Swaps in a minibinder against a Bacteroidota general stress protein

A phenylalanine in a loop was the landmark of this site, its ring approached by side chains from all three helices of an 80-residue minibinder. The target was a general stress protein from Bacteroidota, or possibly one domain of it. Every structure and binding outcome here came from prediction, and none was measured.

Target: MNWKKLSTMEDLQSAIEESHQTPVGLFKHSTRCSISATAKDRLERNWSKIDGKISPYYLDLIAHRDISNAIQDTFGITHESPQFILLKNGKAVYHESHFGIQVSEIAEQI

Starting binder: DEEEEIRMYIREFAEAAEYLLRKARETKSPKRRRIYLEFAAFIIAFGEEAEEVEDAEEFRRFNEKIMKRLQKIIDILLNQ

Backbone model:
Amino acid sequence: MNWKKLSTMEDLQSAIEESHQTPVGLFKHSTRCSISATAKDRLERNWSKIDGKISPYYLDLIAHRDISNAIQDTFGITHESPQFILLKNGKAVYHESHFGIQVSEIAEQI
Amino acid sequence: DEEEEIRMYIREFAEAAEYLLRKARETKSPKRRRIYLEFAAFIIAFGEEAEEVEDAEEFRRFNEKIMKRLQKIIDILLNQ
């Protein structure tokens, strides 16, 4: 699994534009926190089930609070950590947080 | 900032417990409700232990120690 990194506001805009061609997953996490690390590990271990069907991006919430705020403002989804948001055609069509982040549920949204 | 990392860790545990309690209230399945409540109890206990750790290095060791346990509990309780 190869994460794309959201490091700038331009990266977020590019991910939104990409969602018109391929579904985009935005994964927000607090690096080195055990809940976020567990969620990331579960996504990575199970990602082969949807590999090539979703373009995965990750956001370091400690380093990039401005991008997290922009995601909330753009899509109207209350911030949570960790959080997974699925974009299609520039719109958030699914989101889940904490222990609810499961590849099996994400696969149902494709 | 080590203090910010500890605050984020504690906040994530508190939010995770609140999430599980919400799922327990929402489900119509008595079996799933019990699982959510039991998992919430584990998360609360881990969070209380974390609050007693005062040194940032000890806190990182605590976090690493429980990560495997947390993953196993999650696999058993949520992916049945």

That ring was the target's Phe99, met by the binder's Ala16, Tyr19, Leu20, Phe39, Ile43, Ile74 and Leu78. Nearby, the binder's Glu12 lay against the target's Ser30, Ser36 and Ser81, while helix 3 ran past the target's Ser34, Ile35, Thr38 and Arg42. Each variant was made from the working design, the best so far, and compared with it.

Variant R60E, in helix 3 — predicted effect: neutral for binding. The binder's Arg60 had sat near the target's Arg32, positive beside positive. Glutamate removed that pairing but found no lasting partner, and the binder's Met8 picked up contacts with the target's Leu61 and Ile62. The repulsion had probably cost little. The swap was not kept.

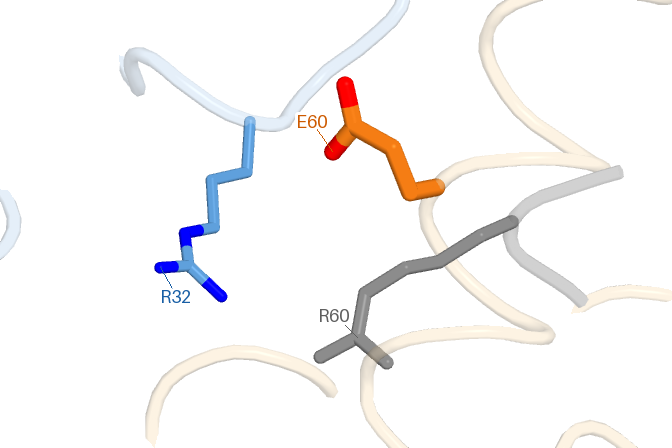
R60E near the target's Arg32, with the old side chain in gray, the new one in orange and target residues in blue. Each close-up shows one of several predicted models, with close polar atoms joined by dashes; only those that persist from model to model count as bonds in the text.

L20M, in helix 1, rendered the binder less sticky toward the target in the prediction. Leu20 had rested against the target's Phe99, and with methionine the complex could not be modelled reliably. Both residues are hydrophobic, so branched leucine may simply have fitted the ring better than a longer, more flexible chain. Leucine stayed.

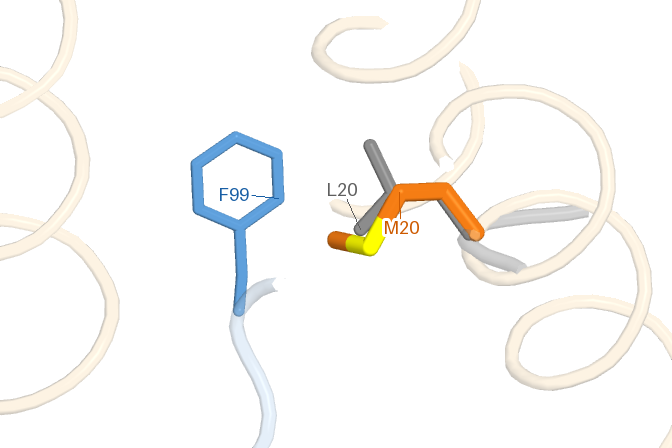
L20M beside the target's Phe99.

Predicted binding after E12D, in helix 1, was weaker. Glu12 had hydrogen-bonded to the target's Ser30, Ser36 and Ser81 and to the backbone of Ser36, while lying against Cys33, Ile35 and Pro82. The variant had no dependable placement. Aspartate keeps the charge but is one carbon shorter, which suggested that the carboxylate needed its full reach. Glutamate was retained.

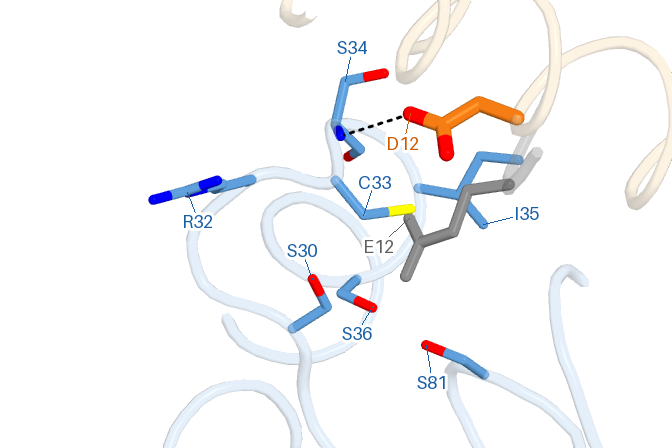
E12D among the target's Ser30, Cys33, Ile35, Ser36 and Ser81.

Variant M8R, in helix 1 — computed effect: unfavorable for binding. Met8 had only grazed the target's Ser30, yet arginine left the binder's position uncertain. So slight a contact did not explain the loss, though a new positive charge near the target's Arg32 may have been unwelcome. The swap was dropped.

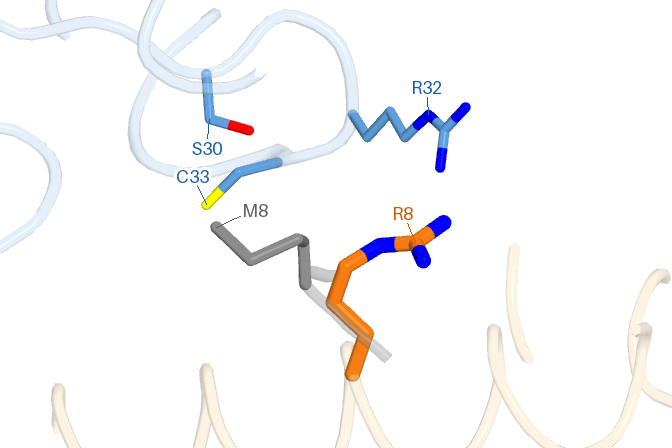
M8R near the target's Ser30, Arg32 and Cys33.

I73M, in helix 3, made the binder stickier toward the target as modelled. Neither residue touched the target consistently. Elsewhere, the binder's Met8 met the target's Ile62, Gln71 hydrogen-bonded to the target's Asp41, and Tyr9 gained contact with the target's Arg32 while losing its hydrogen bond to Ser34. Any benefit was presumably indirect, perhaps through the seating of helix 3. This became the working design.

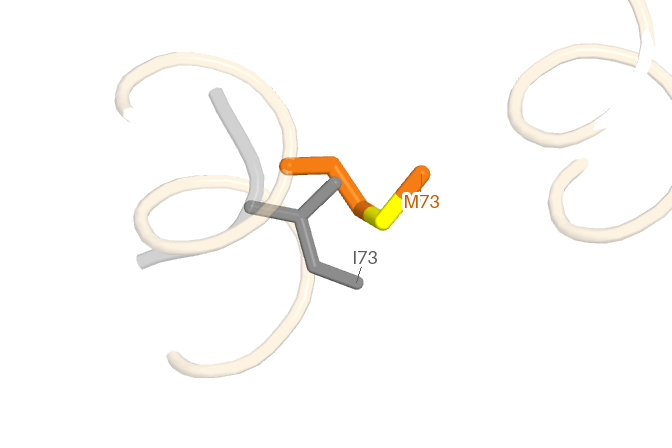
I73M, with no target residue near enough to be drawn.

Expected binding after A16L, in helix 1, was weaker. Ala16 had set its methyl group against the target's Phe99, and leucine gave no trustworthy model of the complex. A larger hydrophobic residue can fill a gap, but here there was probably little gap to fill. Alanine stayed.

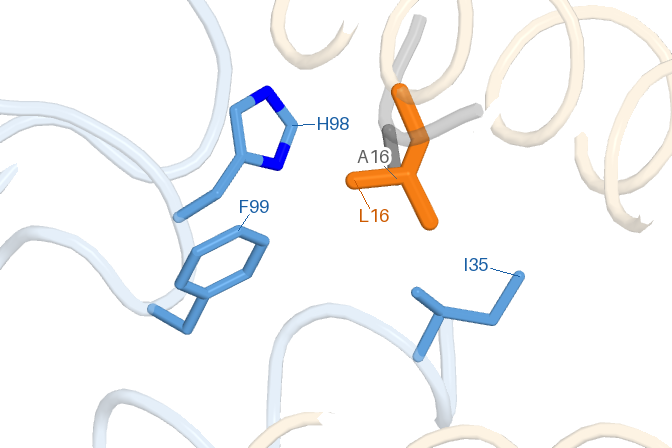
A16L facing the target's Ile35, His98 and Phe99.

Variant A16E — predicted effect: strongly unfavorable for binding. With glutamate replacing the methyl group that touched the target's Phe99, the binder again had no settled position. The swap likely added the cost of burying a charge among nonpolar groups to the cost of extra bulk. It was discarded.

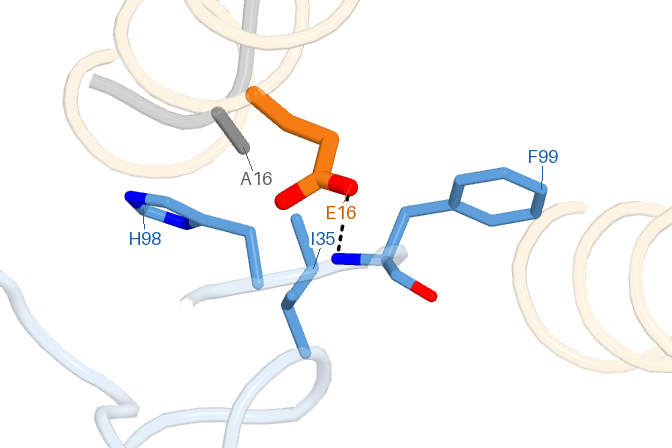
A16E facing the target's Ile35, His98 and Phe99.

Q71M, in helix 3, left the binder about as sticky toward the target as before, by prediction. Gln71 had touched the target's Thr38 and Arg42 and hydrogen-bonded to Asp41, Arg42 and Arg45. Methionine kept only the Thr38 contact. The binder also lost a salt bridge from Asp75 to the target's Arg42, and Tyr9's contact with Arg32. Glutamine's hydrogen bonds had apparently been worth little overall, perhaps because water could replace them. The working design was unchanged.

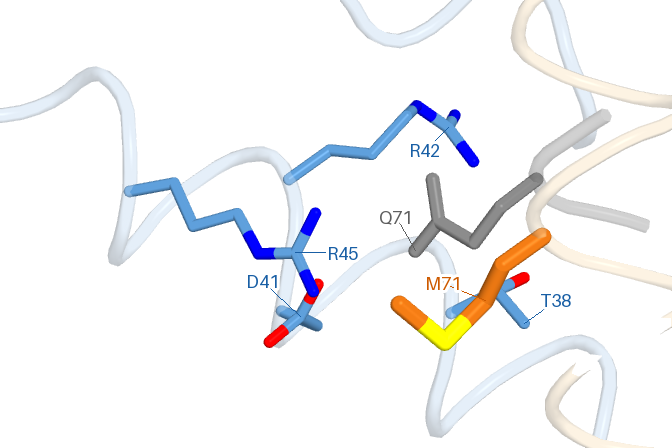
Q71M beside the target's Thr38, Asp41, Arg42 and Arg45.

Computed binding after E12K with L20M, both in helix 1, was much weaker. The swaps replaced the carboxylate held by the target's serines and the leucine against its Phe99, and no reliable complex emerged. Lysine cannot accept hydrogen bonds as glutamate does, but L20M had already been unfavorable alone, so lysine's share could not be separated. Neither was kept.

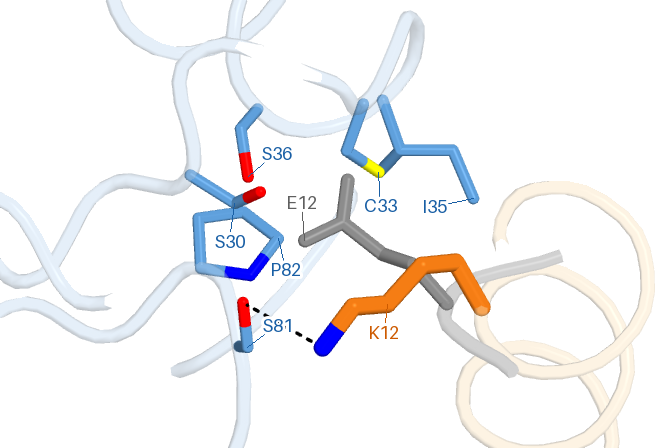
E12K among the target's Ser30, Cys33, Ile35, Ser36, Ser81 and Pro82.

Variant E5T with L70I — modelled effect: favorable for binding. In helix 1, Thr5 kept Glu5's contact with the target's Ile62 but gave up a salt bridge to Arg32. In helix 3, Leu70 had touched the target's Ser34, Ile35, Thr38 and Phe99, whereas Ile70 touched just Ile35 and Thr38. The binder's Glu12 added packing against the target's Ser36, and Tyr9 left Arg32. These mostly reduced contacts did not explain the gain, and neither swap was tested alone. Both entered the working design.

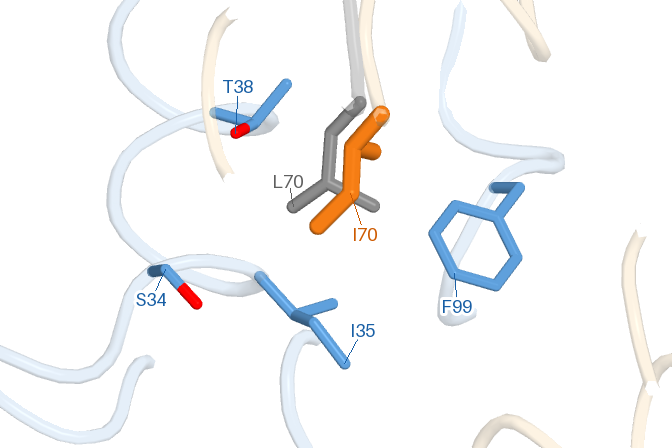
L70I beside the target's Ser34, Ile35, Thr38 and Phe99.

Q71D, in helix 3, rendered the binder stickier toward the target in the prediction. Gln71 had leaned on the target's Arg42 and hydrogen-bonded to Arg45. Aspartate formed salt bridges with both, although it also lay near the target's negative Asp41, and the binder's Glu12 lost its added packing on Ser36. Since exchanging glutamine for uncharged methionine had made little difference, charge pairing was the likely source of the gain. The swap was carried forward.

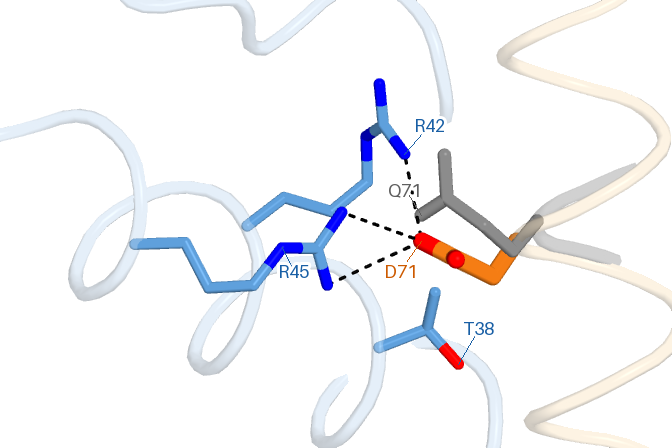
Q71D near the target's Thr38, Arg42 and Arg45.

Predicted binding after E15Q with Y19G, both in helix 1, was far weaker. Glu15 had only brushed the target's Ser81 and His98, while Tyr19 had covered His98 and Phe99 and hydrogen-bonded to the backbone of Gly100. The variant could not be placed with any certainty. Glycine removes the ring and tends to loosen a helix, making it the likelier cause, though the swaps were not separated. Both were dropped.

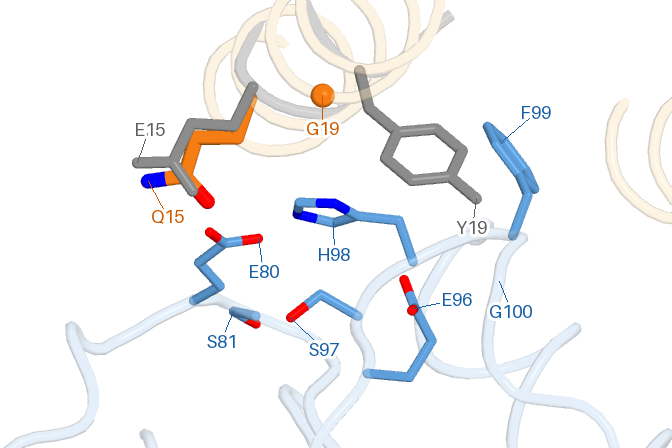
Y19G and E15Q opposite the target's Ser81, His98, Phe99 and Gly100.

Variant F13N with Y19W, both in helix 1 — expected effect: favorable for binding. Phe13 had pressed against the target's Cys33 and Ile35, whereas asparagine hardly reached Ile35. Trp19 traded tyrosine's hydrogen bond for packing across the target's His98, Phe99 and Gly100. In helix 2, the binder's Ile43 gained contact with the target's Ile35, and Phe46 with Ser34 and Ile35. The broader ring may have covered the loop better, or the smaller residue may have made room for helix 2. The credit could not be divided, and both joined the working design.

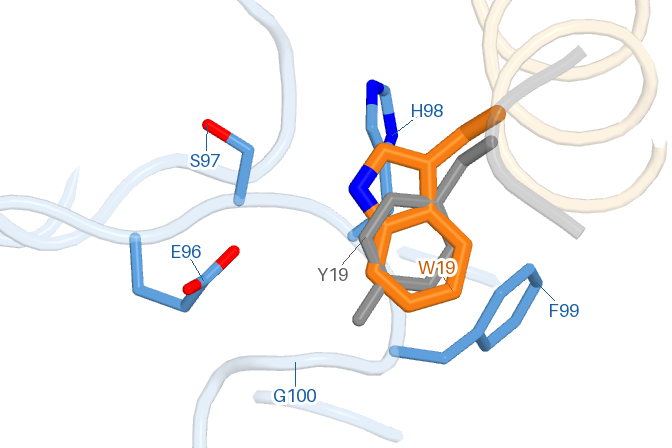
Y19W against the target's His98, Phe99 and Gly100.

A16L with F59H made the binder much less sticky toward the target, as computed. Ala16 still touched the target's Phe99, while Phe59, in helix 3, only skimmed Arg32. No convincing arrangement was found for the variant. The result agreed with the earlier sign of crowding at position 16, but histidine's part remained unknown. Neither swap was adopted.

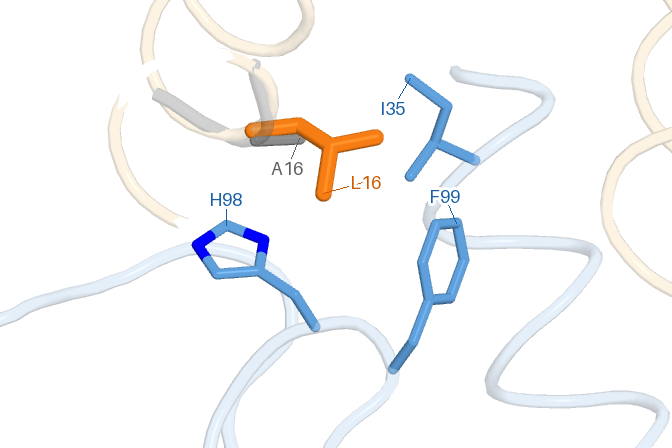
A16L near the target's Ile35, His98 and Phe99.

Modelled binding after A16L with E48R was much weaker. Position 48, in helix 2, had no stable target contact with either residue. Leu16 touched the target's Ile35 and His98 as well as Phe99, but the binder shifted. Its Arg22 and Lys23 formed salt bridges with the target's Glu80 and Glu96, respectively, and Trp19 hydrogen-bonded to the backbone of Ser97. At the other end of helix 1, Glu4, Thr5 and Tyr9 lost the target's Arg65, Arg32 and Cys33, respectively. Leucine may have levered the helix out of its seat, although E48R was never tested alone. Both were set aside.

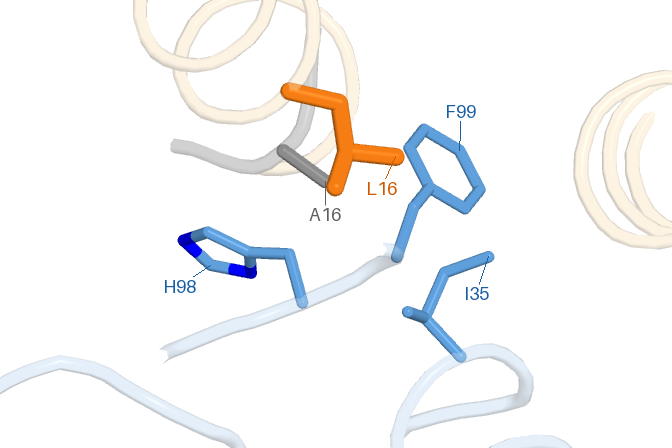
A16L against the target's Ile35, His98 and Phe99.

Variant E12V, in helix 1 — predicted effect: unfavorable for binding. Valine still touched the target's Cys33 and Ile35 but lost all of glutamate's hydrogen bonds, along with its packing on Ser36, Ser81 and Pro82. The binder's Met8 gained contact with the target's Ser30. Taken with the aspartate and lysine variants, this suggested that the pocket needed both glutamate's length and its hydrogen-bond acceptors. Glutamate stayed.

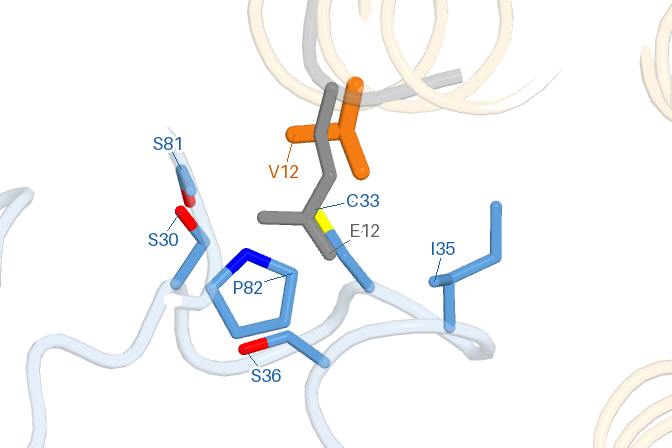
E12V among the target's Ser30, Cys33, Ile35, Ser36, Ser81 and Pro82.

The best design overall carried E5T, F13N, Y19W, L70I, Q71D and I73M. It was predicted to bind far better than the starting binder, and its interface was modelled with confidence.

Final binder: DEEETIRMYIRENAEAAEWLLRKARETKSPKRRRIYLEFAAFIIAFGEEAEEVEDAEEFRRFNEKIMKRIDKMIDILLNQ

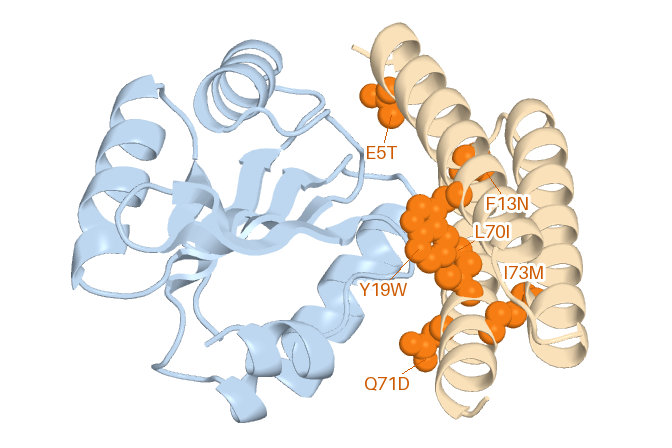
The whole final complex, with the target in pale blue, the binder in pale orange and the side chains that differ from the start as orange spheres.

The predictions favored a binder that anchored itself in the target's serine pocket and fitted closely around Phe99. The pocket formed by Ser30, Ser36 and Ser81 preferred glutamate at binder position 12. Phe99 was best met by a small alanine at 16 and a leucine at 20, supported by the binder's Phe39, Ile43, Ile70 and Ile74. A large aromatic residue at 19 appeared to suit the His98 to Gly100 loop, though that position was only changed alongside others.

Around the target's Ser34 and Ile35, the favored design offered hydrophobic packing from Ile43, Phe46 and Ile70, with hydrogen bonds to Ser34 from Tyr9 and Asn63. The target's Arg42 and Arg45 favored an acidic side chain at 71, backed by the binder's Asp75 against Arg42. The predictions argued against shortening or removing the carboxylate at 12, adding bulk or charge at 16, methionine at 20, arginine at 8 and, less certainly, glycine at 19.